Student: What surface does this minibinder cover on its target, the minor tail protein of an unclassified Omegavirus?

Target: MYAKFREAVLKAEVNWLTDTIRVAAIDTDDYTVNLNTHQYLGDIPSGAIVGISVNLADKSVTNGYAKAGTATLPAVTGDEFEAVVVFQHTGSSATSRLIAYVTSDMYESVTPNGSDALVIWHPNGIFRL

Starting binder: SKEREREFREYYKSLPKKVRKFIKEHQIIFIPLEGDYEAVRNFGDFVEISLRKYFKKKGMDPKYLEELWKDN

Predicted structure:
């Protein structure tokens, strides 16, 4: 998880339940993550973003676990992507906070074929604070 | 946590080749829970249950899923 997200939670700047949350598919050839300093979606070059999901649905928080329904990235095309980023969607990349970064070490990379891509979370949650 | 990430990766690679091909072809990404020890132990069940739900949602024959698992 991004260190700046942990700070934002302590400042009550992210509400998992009431905020809009989305997922971005990332081409890691164009983005080198810095979990200590990166804070906003604008820290990711726009050329690294292969696709963006619709709003996450069925969100919950229980015992520190953050949960959501399947993330759908509609009609993805373009470059192979090797990571996904969970982020707070505010309508501007300058203020949309980064939450979690997941690399291909935990799944195979995806070559887009023009169909929807689905991100299916573990039933126990996405992360735990 | 690096040990946990390696365990998830090794499990994913241990899935039958046809299952991994299907997941990749349909652009499905399964993400384990970070920091949850039991998430590693249940990952195989998670993938199978999720694919059965996907087949049901798409109206696909559930016997096809069984064939994917049998071929390896």

Tutor: It covers a strand edge, target Leu118 to His122, and the hydrophobic surface on either side. Binder Gln27, Ile29 and Ile31 pair with that edge through backbone hydrogen bonds, and helices flank the pairing. Nothing here has been assayed; all structures and effects on binding are model predictions. Each binder mutant is compared with the reference, the best design so far.

Student: Does I29F tend to improve or spoil binding?

Tutor: It is predicted to spoil it. In the binder's strand, Ile29 rests against target Phe81, Tyr107, Val110 and Val119. Phenylalanine also reaches target Glu82, Ala83, Val84 and Ser104, but binder Glu25 loses its backbone hydrogen bond to target Asn113. The ring may be too bulky to fit comfortably.

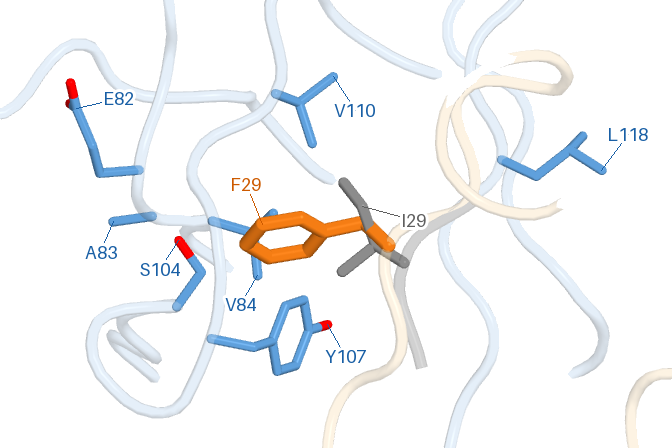
I29F near target Glu82, Ala83, Val84 and Ser104, with the old side chain gray, the new one orange and target residues blue. Throughout, dashed lines are the polar contacts of just the one model drawn; only those that persist from model to model count as bonds in the text.

Student: Is Y12F with I28L an upgrade?

Tutor: Yes, a predicted upgrade, and both enter the reference. In the first helix, position 12 sheds its hydroxyl and trades target Glu108 for Tyr107. In the strand, Leu28 keeps target Ile120 and adds Leu118. Better nonpolar packing at either position could be responsible.

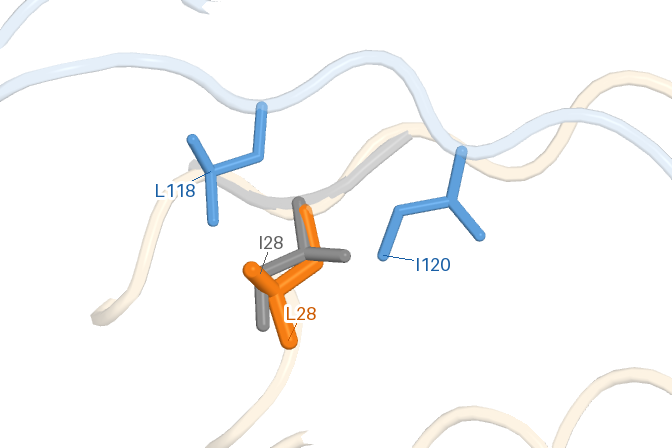
I28L beside target Leu118 and Ile120.

Student: True or false: I29W with F30D would outperform the reference.

Tutor: False, it is expected to fall far short, and no reliable complex emerges. Tryptophan may overfill the pocket at target Phe81, Val110 and Val119, while aspartate puts a charge where binder Phe30 covers target Ile120.

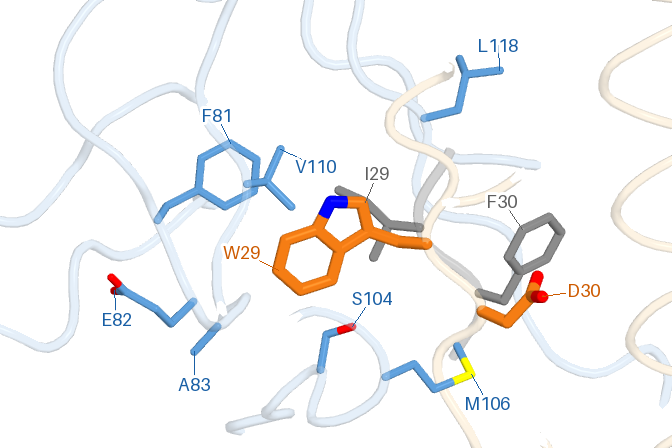
I29W and F30D near target Phe81, Met106 and Val110.

Student: After I29E and F43Y, does the binder attach better?

Tutor: No, far less well in the model, which cannot place it with confidence. Binder Phe43, in the third helix, has no consistent target contact to lose, so the likelier cause is a carboxylate facing the hydrophobic pocket that Ile29 fills.

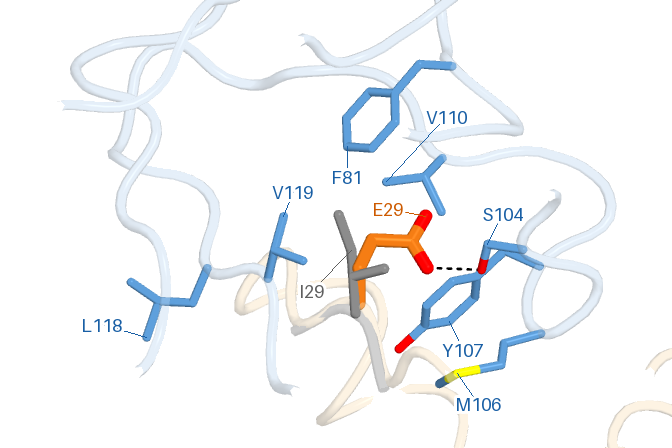
I29E near target Phe81, Val110 and Val119.

Student: Do L28V and Y54W improve binding or spoil it?

Tutor: They are predicted to spoil it badly, leaving no dependable pose. Leu28 and the third helix's Tyr54 both lean on target Leu118. Valine may be too short there, or tryptophan too large.

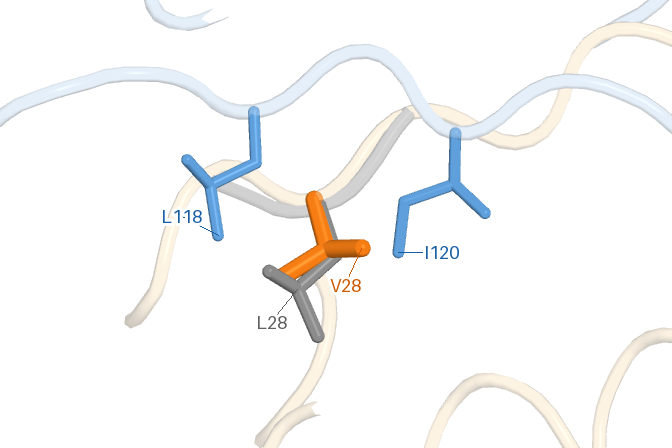
L28V beside target Leu118 and Ile120.

Student: Is K13L with E34V an upgrade?

Tutor: No, more of a predicted sidegrade, so neither is kept. Position 13, in the first helix, makes no lasting contact either way. In the loop after the strand, Val34 exchanges glutamate's contacts with target Met1 and Phe127 for Val102, retaining the backbone bond to target Ile126.

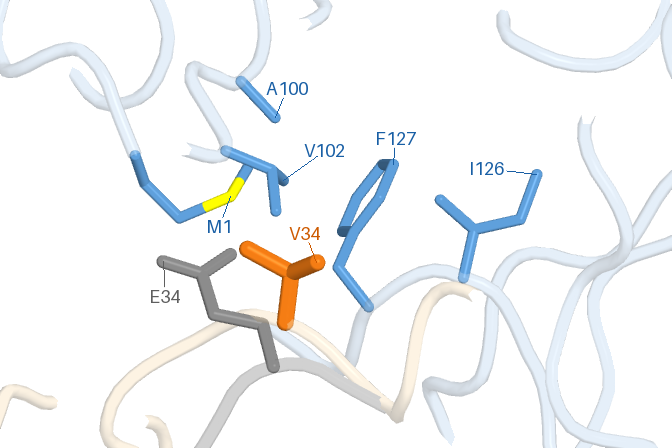
E34V among target Met1, Val102, Ile126 and Phe127.

Student: True or false: I29M with I31L would beat the reference.

Tutor: False, the model has them tied, and the reference stands. Met29 gives up target Val110 for Glu82 and Ala83, while Leu31 adds target Val84 to Val102, Val119 and Trp121. Backbone pairing survives, suggesting that these strand positions tolerate other medium-sized hydrophobic residues.

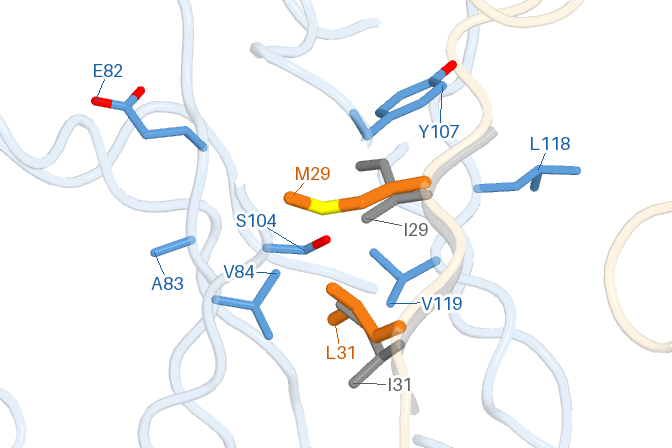
I29M and I31L near target Glu82, Ala83, Val84 and Val119.

Student: With Q27W and I31K, does it attach better?

Tutor: No, predicted attachment is far poorer, with no trustworthy pose. Just before the strand, Gln27 hydrogen-bonds to the backbone of target Asn113, Ser115 and Asp116, a network tryptophan is unlikely to reproduce. Lys31 brings charge to a hydrophobic site. Either could be enough.

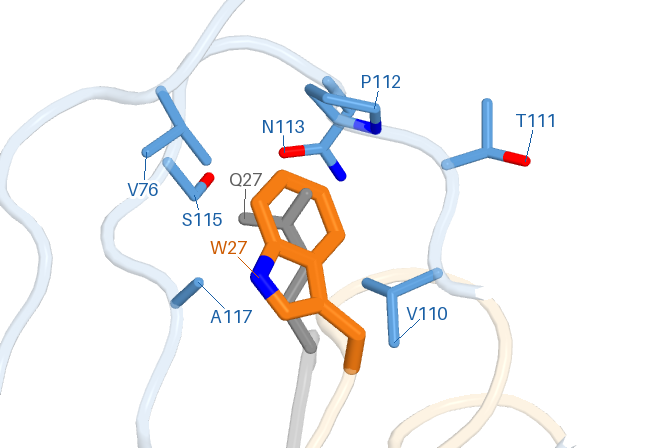
Q27W near target Pro112, Asn113, Ser115 and Ala117.

Student: Does L33Y with F46M help or harm binding?

Tutor: It is expected to harm it. Tyr33 keeps leucine's partners, including target Tyr65 and Phe127, though its loop neighbour Glu34 loses a hydrogen bond to target Met1. In the third helix, Met46 retains target His122 and Pro123 but loses Ile120 and Trp121. Binder Ser50 now touches that isoleucine, perhaps a poor substitute for a broad ring.

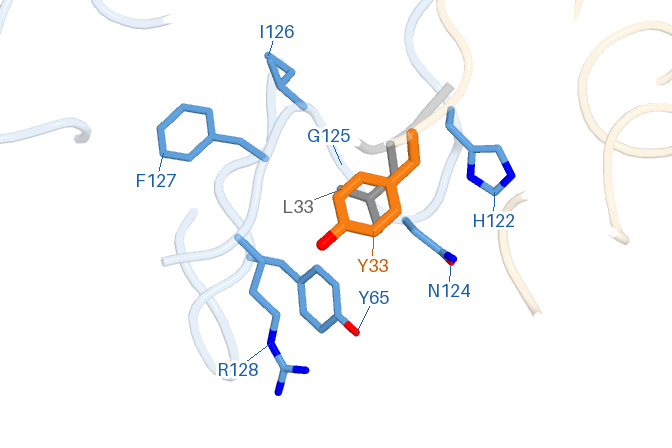
L33Y among target Tyr65, His122 and Phe127.

Student: Is F30K with F46T an upgrade?

Tutor: No, a large computed downgrade, and the binder shifts. Lys30 leaves target Ile120 for a salt bridge and backbone bond with Asp105. Thr46 keeps only target Ile120, losing Trp121 through Pro123. The new polar bonds apparently cannot repay the loss of both rings.

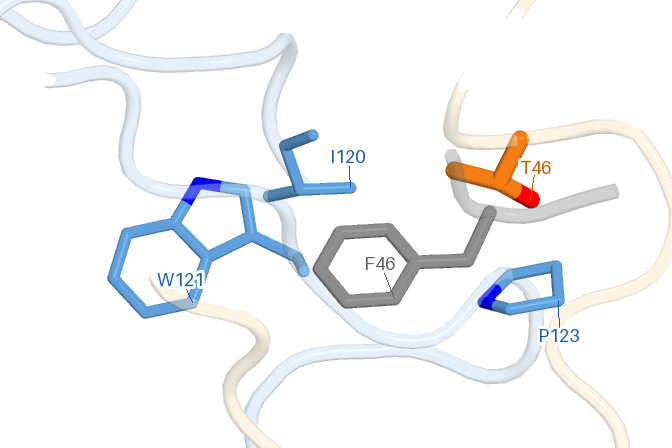
F46T near target Ile120, Trp121 and Pro123, with the old binder overlaid on the new pose.

Student: True or false: Y11A with P32I would outperform the reference.

Tutor: True, by a wide predicted margin, and both are carried forward. Position 11, in the first helix, has no stable contact before or after. Just past the strand, Pro32 only grazes target His122 and Ile126, whereas Ile32 settles against that histidine. Binder Asp36 gains a hydrogen bond to target Asn124, although Leu33 and Glu34 each lose some contact. Replacing rigid proline may let the loop seat better, but Y11A could also contribute.

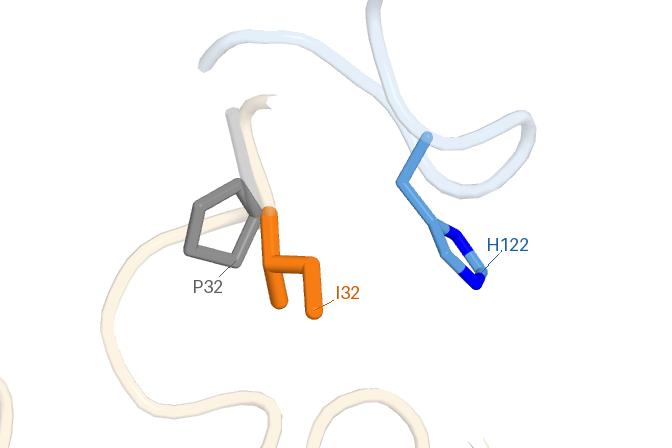
P32I beside target His122.

Student: Does it attach better after A39K and F46W?

Tutor: No, far less well, the model predicts. In the third helix, Lys39 adds target Asn124 to His122, and Trp46 keeps phenylalanine's contacts while hydrogen-bonding to target Trp121's backbone. However, binder Asp36 loses its bond to target Asn124. Crowding is possible, but the contacts hardly explain so large a drop.

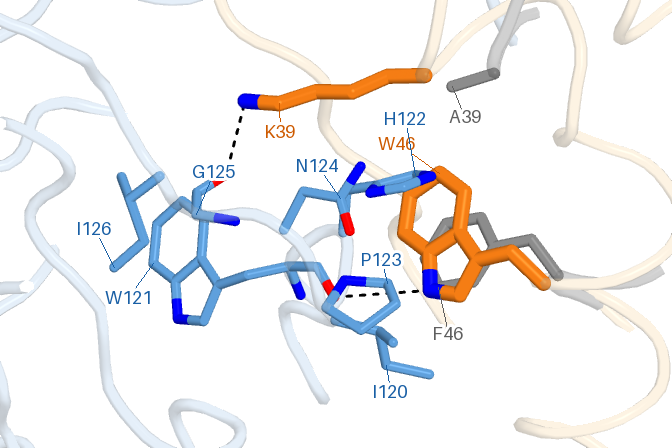
A39K and F46W near target Trp121, His122 and Asn124.

Student: Does R4Y improve or spoil binding?

Tutor: It spoils predicted binding severely. Arg4, early in the first helix, only brushes target Val102 and Thr103. Tyr4 meets target Leu118, with the binder in a different, presumably poorer, pose.

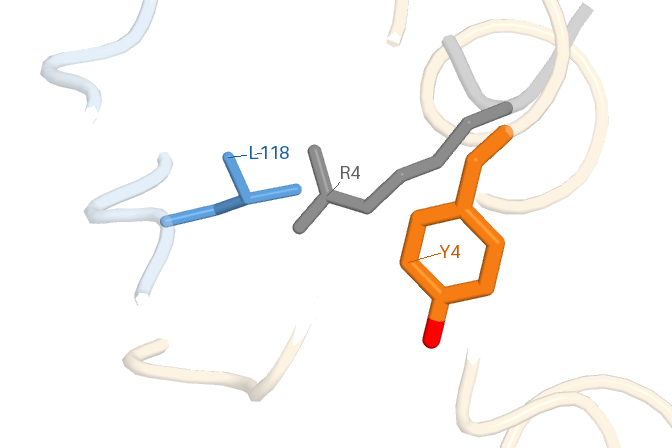
R4Y beside target Leu118, with the old binder overlaid on the new pose.

Student: Is F12I with F43A an upgrade?

Tutor: No, a computed sidegrade, and neither is kept. In the current reference both rings touch target Met106. The mutant loses those contacts, seemingly at little cost, while Ile12 still reaches target Tyr107.

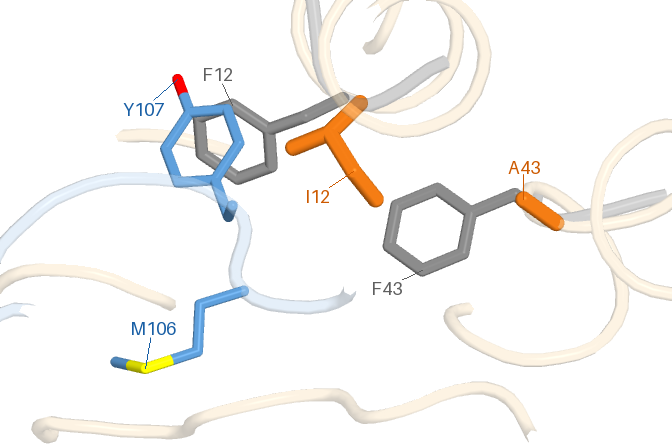
F12I and F43A near target Met106 and Tyr107.

Student: True or false: F30I with I32Q would beat the reference.

Tutor: False, it is predicted to do far worse. Ile30 merely skims target Ile120, and Gln32 target His122, where their predecessors pack properly. Binder Phe46 and Ala39 lose those same partners, respectively, and Asp36 loses its bond to target Asn124. The whole patch appears to loosen.

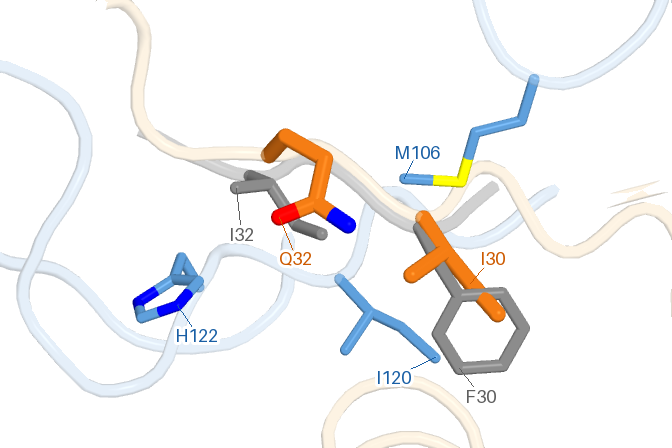
F30I and I32Q near target Met106, Ile120 and His122.

Student: After R4F, does it attach better?

Tutor: Yes, it is modelled to attach better and becomes the reference. Phe4 only grazes target Ser104, much as arginine does Val102 and Thr103. These contacts explain neither the gain nor why tyrosine behaves so differently.

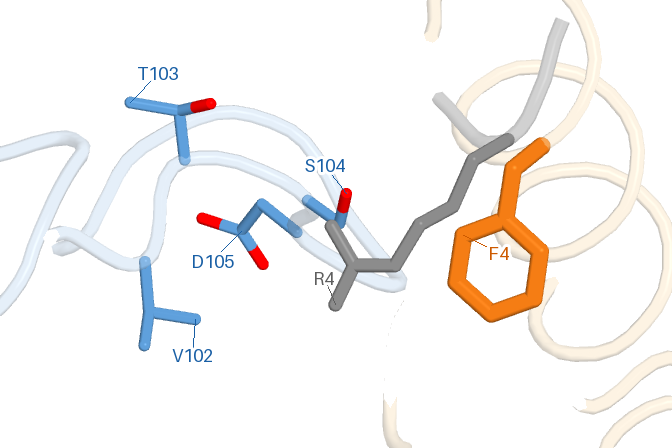
R4F near target Val102, Thr103, Ser104 and Asp105.

Student: Which design ranks best overall?

Tutor: The one carrying R4F, Y11A, Y12F, I28L and P32I. It is predicted to bind far better than the start, with a confidently modelled interface.

Its sequence: SKEFEREFREAFKSLPKKVRKFIKEHQLIFIILEGDYEAVRNFGDFVEISLRKYFKKKGMDPKYLEELWKDN

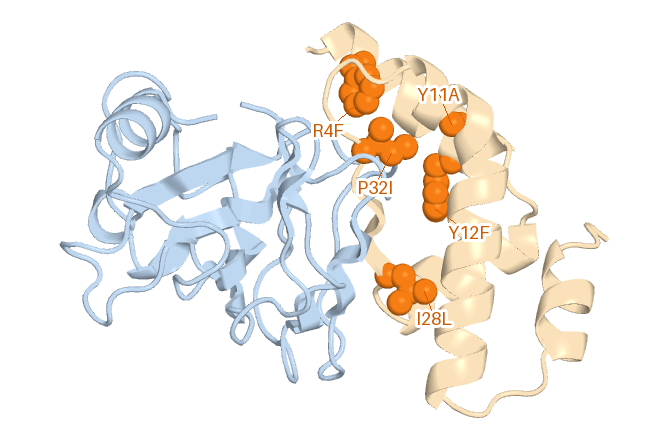
The final complex, with the target pale blue, the binder pale orange and side chains that differ from the start as orange spheres.

Student: What does this target want from a binder?

Tutor: The predictions favor a hydrophobic strand paired with target Leu118 to His122. On the binder, that means medium-sized nonpolar side chains at 29 and 31, Leu28 and Tyr54 against target Leu118, Phe30 and Phe46 over target Ile120, and Ile32 on target His122. Polar Gln27 and Asp36 tie the ends to target loops. The binder's first helix does well with a nonpolar residue at 12 and phenylalanine at 4.

They disfavor charges at binder positions 29 to 31, aromatic rings at 29, tyrosine at 4, and replacement of Gln27, Phe30 or Phe46. Most of this rests on paired mutations, so individual preferences remain inferences, and extra contacts alone do not ensure better predicted binding.